Designing a minibinder for RepL

How can a small protein hold a surface that mixes oily side chains, charged groups and exposed backbone? Each asks for a different partner, and any polar group taken out of water needs a replacement hydrogen bond. This is the problem posed by RepL, a replication/maintenance protein from Enterobacterales.

The target sequence, possibly one domain of the protein, is: VIEKLQKSGEKIKSTVIIEKDQPKVDIKNQFVIAFTENLDYLAKTLTKTEFRIVFYILDKMEFGNLVSFKQSSISNALGINKSNVSNSFKKLKEKCILVDDEDGNTFFNSNLVIKGLPKKLVKEKRQNLDKAKVKNKDIKNINFV

The starting binder, 82 residues long, is: SMEEIVEQIREQFGEELAEVARDALEQMEEFPDSDAVVAIPMDNGDILAIYSDGHMSLEGANADQFAEFLKAVARRYRERNQ

All structures and binding effects here are computed predictions, not experimental measurements. Each design mutates the running best, initially the starting binder. Mutations are always in the binder, and target residues are labelled as such.

The first design changes E to T at position 16, F to M at 66 and L to Y at 70. E16 grazes target I27, while in helix 3, F66 contacts target F51, F55 and L58, and L70 contacts target L39, L42 and F51. What would you expect this to do to binding?

Prediction: Probably weaken it. The binder shifts, Y70 reaches target L58, and M66 keeps only target F55, suggesting poorer coverage of this oily patch.

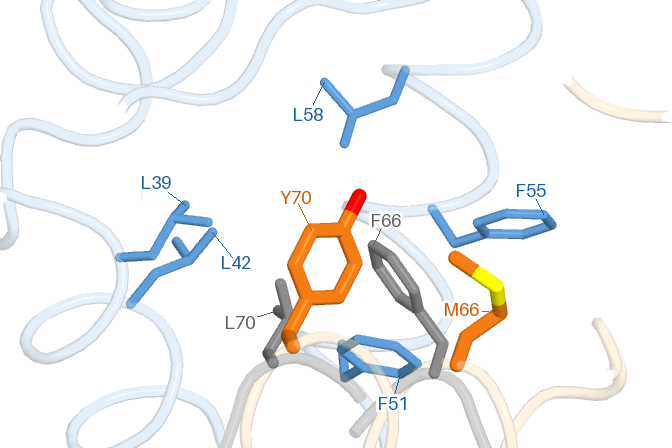
L to Y at position 70 and F to M at 66, old side chains gray and new orange, with target L39, L42, F51, F55 and L58 in blue. These views use one predicted model apiece and draw its polar contacts as dashes; the discussion ignores those that don't recur across predictions.

Next come V to A at position 37 and V to T at 73. V37 pairs backbones with target A34, and V73 rests on target T36 and L39. True or false: predicted binding falls below the running best.

Prediction: True, by far. No reliable bound arrangement emerges, perhaps because both mutations remove nonpolar surface near target T36.

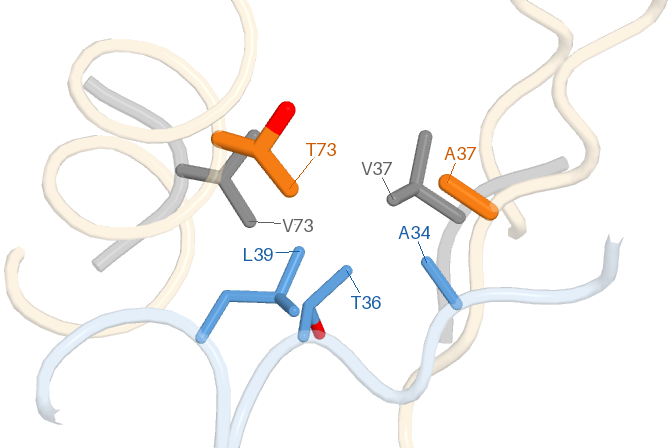
V to A at position 37 and V to T at 73, with target A34, T36 and L39.

Consider Q to R at position 12, E to M at 16 and A to S at 67. Q12 has no steady partner, E16 grazes target I27, and A67 meets target F51. Are these worth keeping for predicted binding?

Prediction: No, binding declines. M16 settles against target I27 and S67 still meets target F51, where a hydroxyl may be unwelcome.

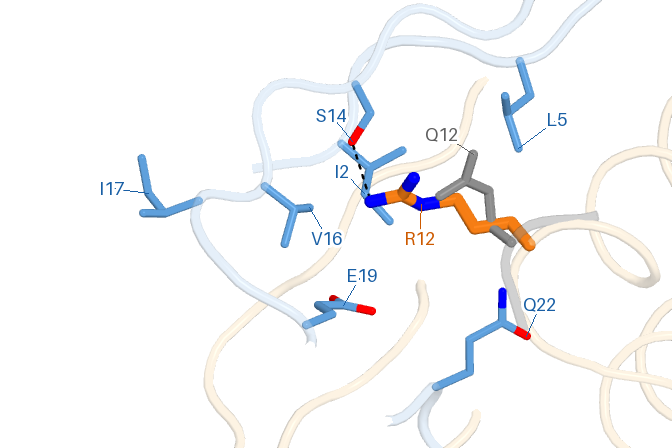
Q to R at position 12, with target residues including E19 and Q22.

V20 lies against target N29, and K71 skims target A43. Would V to I at position 20 and K to W at 71 tighten or loosen the modelled grip?

Prediction: Loosen it greatly. The binder has no dependable placement, so no contacts show whether the added bulk is responsible.

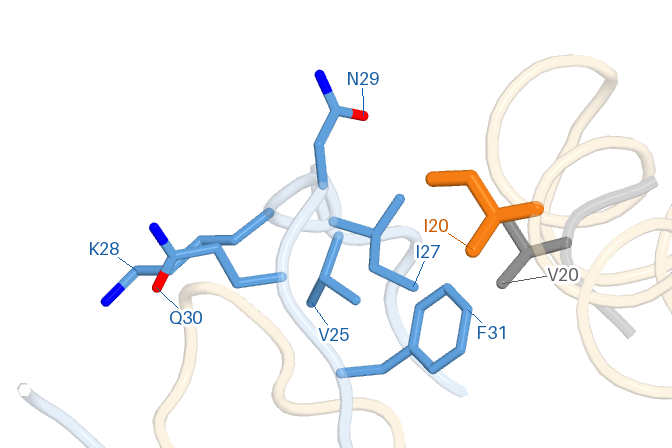
V to I at position 20, with target V25, I27, N29 and F31.

Take Q to L at position 12, F to M at 66 and Y to H at 77. Q12 is unengaged, F66 covers the patch around target F55, and Y77 contacts target T36 and E37. Does predicted affinity rise or fall?

Prediction: It falls sharply, leaving the complex uncertain. Replacing both large aromatic groups may cost too much packing.

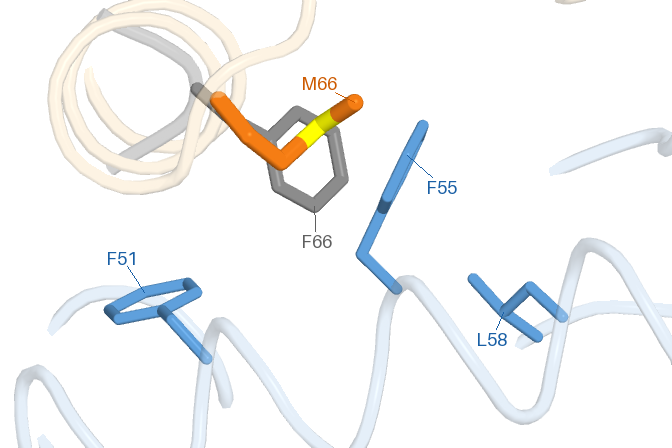
F to M at position 66, with target F51, F55 and L58.

D23 and Q27 both contact target F31, and Q27 hydrogen-bonds to the backbone of target L117. What do you expect from D to N at position 23 with Q to Y at 27?

Prediction: Probably much weaker binding. No convincing complex forms, possibly because tyrosine cannot reproduce glutamine's hydrogen bond.

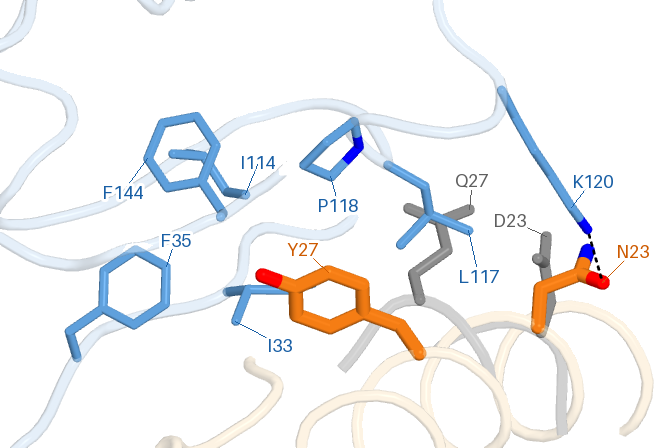
Q to Y at position 27 and D to N at 23, with target I33, L117 and P118.

Now try A to E at position 39 and A to S at 63. A39 pairs backbones with target V32, and A63 leans on target R52. True or false: modelled binding suffers.

Prediction: True, severely. The binder's placement is unresolved, and a charged glutamate may fit poorly along the paired strands.

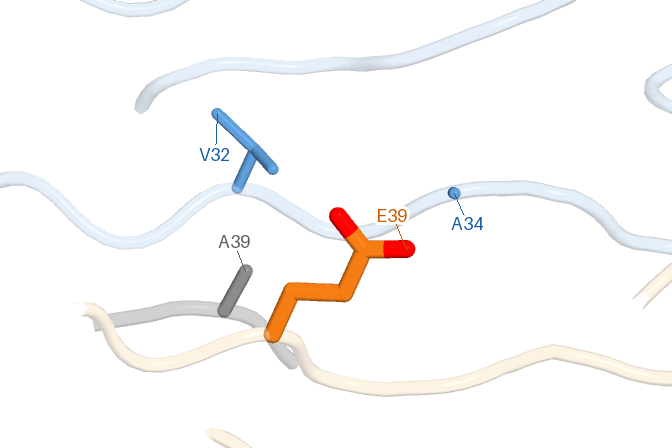
A to E at position 39, with target V32 and A34.

Binder F31 nestles among target F35, I114 and F144, A36 meets target F35, and A67 meets target F51. Would F to A at position 31, A to R at 36 and A to E at 67 be expected to help?

Prediction: No, binding declines steeply, with no trustworthy structure. Removing a ring and adding charges plausibly spoils these nonpolar contacts.

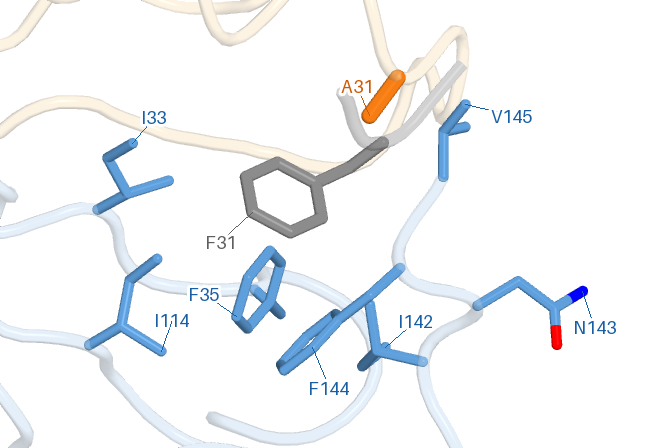
F to A at position 31, overlaid on the earlier design's pose, with target F35, I114 and F144.

P32 rests on target V145, and F66 on target F51, F55 and L58. Would P to E at position 32 and F to L at 66 tighten or loosen the predicted hold?

Prediction: Loosen it considerably. No clear docking emerges, and either mutation could sacrifice close nonpolar packing.

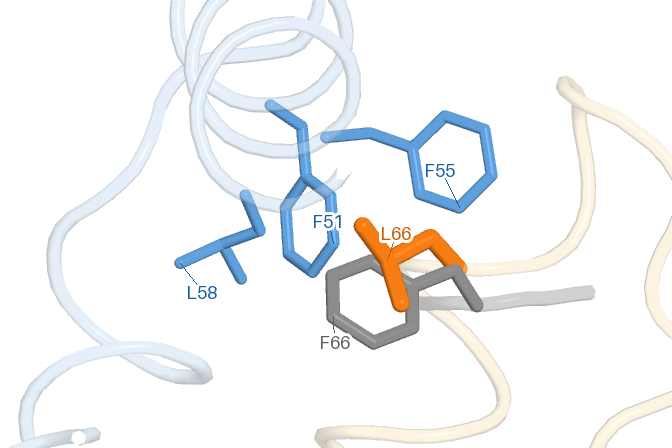
F to L at position 66, overlaid on the earlier design's pose, with target F51, F55 and L58.

Another design changes A to G at position 36 and H to N at 55. A36 contacts target F35, while H55 brushes target S14 and T15. Does it gain or lose computed affinity?

Prediction: It loses a great deal and cannot be placed reliably. Glycine may make the pairing strand too flexible.

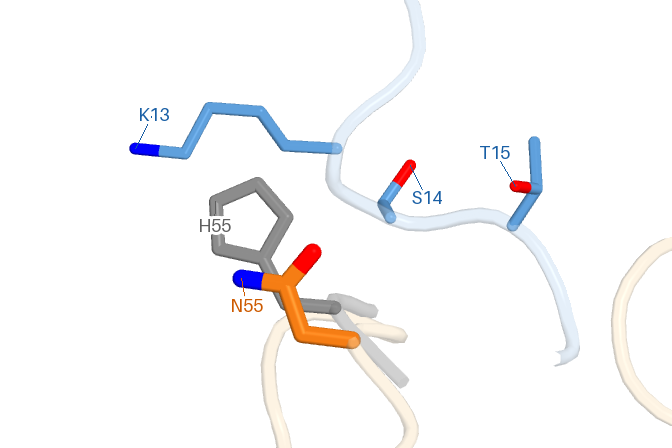
H to N at position 55, with target K13, S14 and T15.

A24 sits against target F31, and D46 has no lasting target contact. How do you expect A to S at position 24 and D to A at 46 to affect binding?

Prediction: They probably weaken it greatly. The bound structure is uncertain, but serine may crowd the target's ring, or D46 may support the binder's fold.

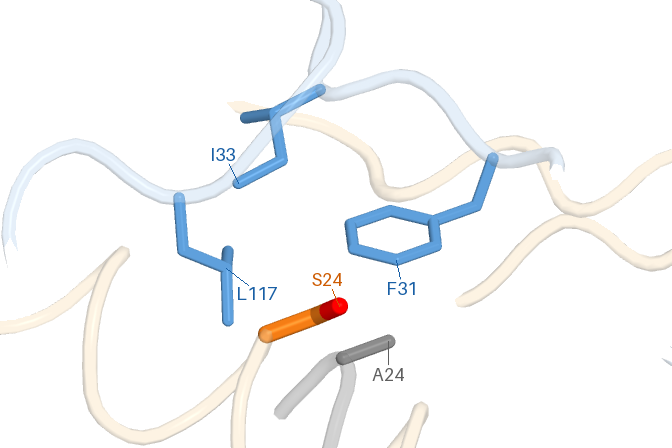
A to S at position 24, with target F31, I33 and L117.

Consider A to G at position 24, S to A at 34 and L to V at 70. A24 contacts target F31, S34 target I142, and L70 target L39, L42 and F51. True or false: predicted binding weakens.

Prediction: False; it is far stronger, and this becomes the running best, with all three mutations carried forward. The binder shifts, G24 only skims target F31 and I33, A34 adds target F35, and V70 meets target A43 and F51. Binder V20, Q27 and A63 also gain contacts. Smaller side chains may allow closer seating, though no mutation can be credited alone.

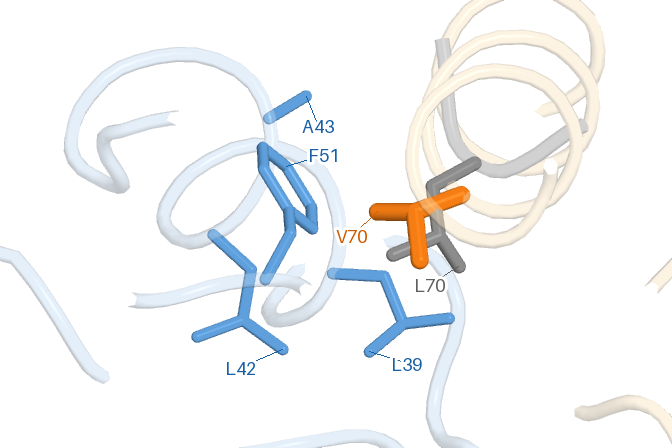
L to V at position 70, with target L39, L42, A43 and F51.

In this running best, F13 grazes target P23 and D33 grazes target N143. Are F to Q at position 13 and D to Q at 33 worth adopting for predicted binding?

Prediction: Not especially; binding barely changes, and neither is kept. Q13 contacts target I18 and Q33 still grazes target N143, suggesting peripheral roles.

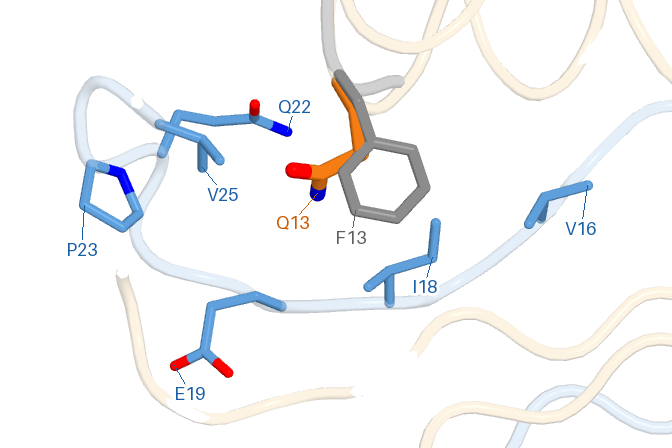
F to Q at position 13, with target residues including I18 and P23.

D53 lacks a steady target partner, while A67 meets target F51. Would D to A at position 53 and A to S at 67 tighten or loosen the computed grip?

Prediction: Loosen it drastically, leaving no credible complex. Serine at 67 again accompanies a loss, perhaps through its polarity, though losing D53 may also matter.

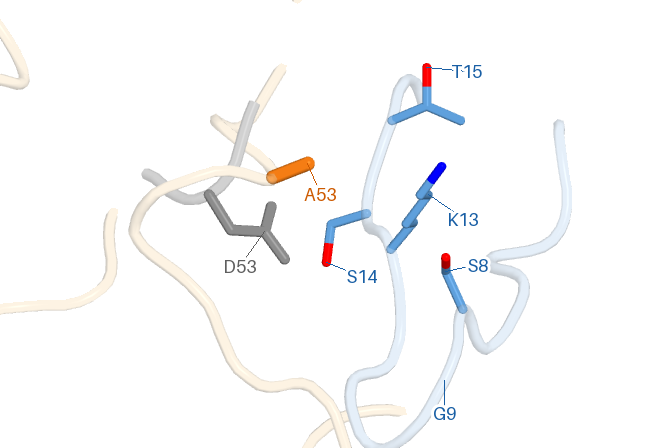
D to A at position 53, with target S8, G9, K13, S14 and T15.

In strand 3, G54 makes no steady target contact and H55 brushes target Q6. Do G to R at position 54 and H to G at 55 raise or lower predicted affinity?

Prediction: They lower it greatly, and the binder finds no definite position. Such sparse contacts do not explain the loss.

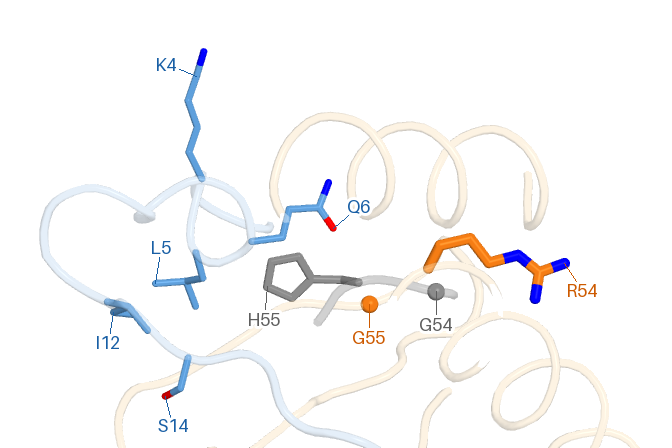
H to G at position 55 and G to R at 54, with target K4, L5 and Q6.

V38 lies on target F31, while Y77 contacts target T36 and hydrogen-bonds to target E37. What would you expect of V to I at position 38 with Y to A at 77?

Prediction: Probably weaker binding. I38 retains target F31, but A77 hardly reaches target T36 and loses target E37, making the missing tyrosine a plausible contributor.

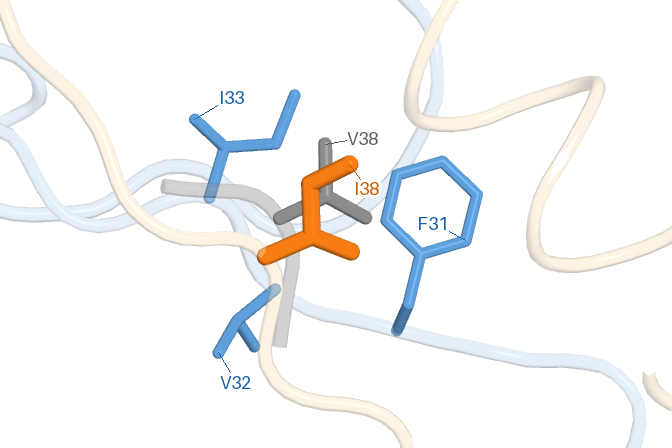
V to I at position 38, with target F31, V32 and I33.

P32 rests on target V145, and D43 sits against the like-charged target D26. True or false: P to M at position 32 with D to M at 43 weakens modelled binding.

Prediction: True, by a wide margin. M43 still touches target D26, but M32 loses target V145 and binder F31 loses target I142. Disturbing the proline's loop may outweigh any relief of repulsion.

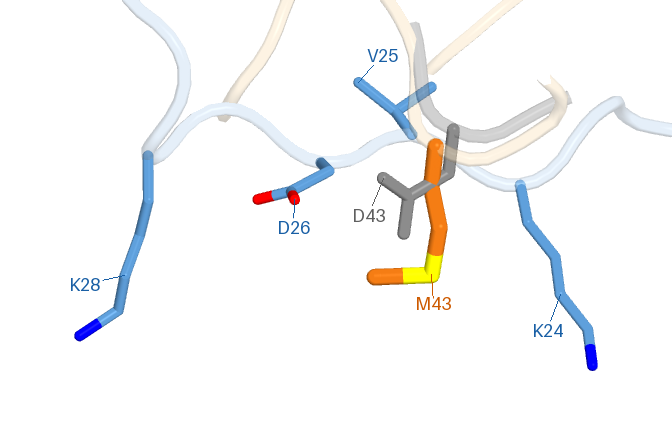
D to M at position 43, with target K24, V25, D26 and K28.

Take E to F at position 26, F to M at 66 and A to F at 67. E26 is unengaged, F66 spans target F51, V54, F55 and L58, and A67 meets target F51. Would predicted binding justify keeping them?

Prediction: No, it declines heavily. F26 finds no partner, F67 meets target F51, M66 keeps only target F55, and binder D64 loses its salt bridge to target R52. A neighbouring ring apparently cannot replace the one at 66.

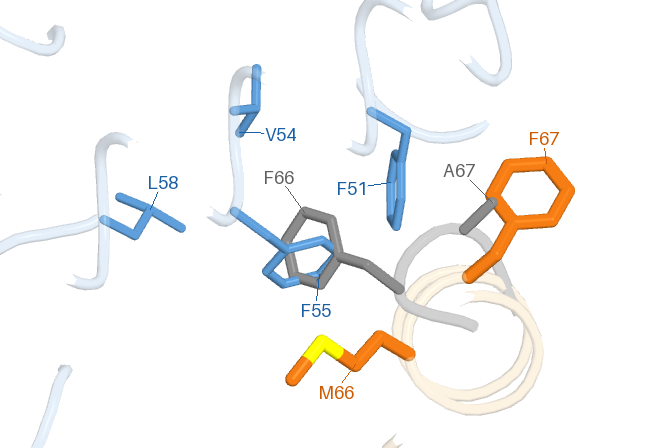
F to M at position 66 and A to F at 67, with target F51, V54, F55 and L58.

Binder F31 lies among target I33, F35, I114, I142 and F144, while loop residue A61 has no steady partner. Would F to Y at position 31 and A to Y at 61 tighten or loosen the predicted grip?

Prediction: Tighten it, and both are kept. Y31 preserves those contacts, and Y61 reaches target F55. Wider aromatic coverage may help, though neither mutation is tested alone.

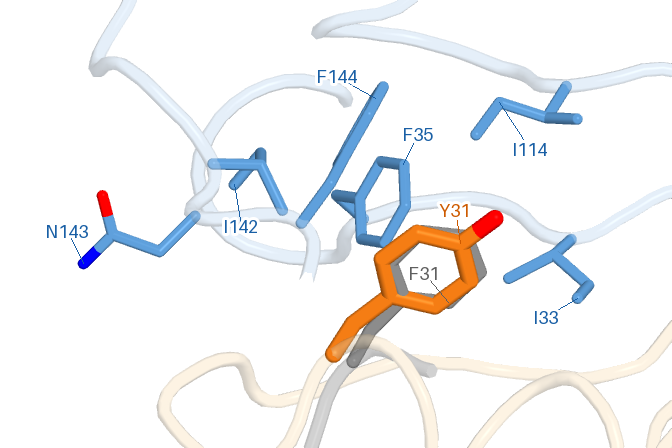
F to Y at position 31, with target I33, F35, I114, I142 and F144.

This is the best design overall, carrying G24, Y31, A34, Y61 and V70. Its interface is confidently modelled, and it is predicted to bind far better than the start.

Its sequence is: SMEEIVEQIREQFGEELAEVARDGLEQMEEYPDADAVVAIPMDNGDILAIYSDGHMSLEGYNADQFAEFVKAVARRYRERNQ

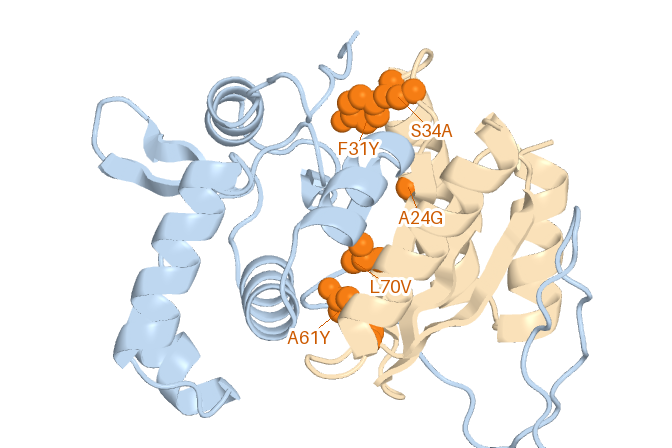
The final complex, target pale blue and binder pale orange, with side chains that differ from the start as orange spheres.

The predictions favor a binder whose backbone at positions 35, 37 and 39 pairs with target T36, A34 and V32, with small nonpolar side chains at binder positions 34, 36, 37 and 39. Nearby, they favor an aromatic ring at 31 for the pocket around target F35, proline at 32 against target V145, and glutamine at 27 for the backbone of target L117.

Against the target's helices, they favor binder F66, supported by Y61, beside compact A67, V70 and V73. Polar contacts border this core: binder Y77 bonds to target E37, and binder E30, D64 and R78 form salt bridges with target R126, R52 and D40, respectively.

The predictions discourage removing the rings at binder positions 31, 66 and 77, or placing polar side chains at 24, 36, 39 and 67. Because every design combines mutations, these preferences remain inferences, firmest where the pattern recurs, as at 66 and 67.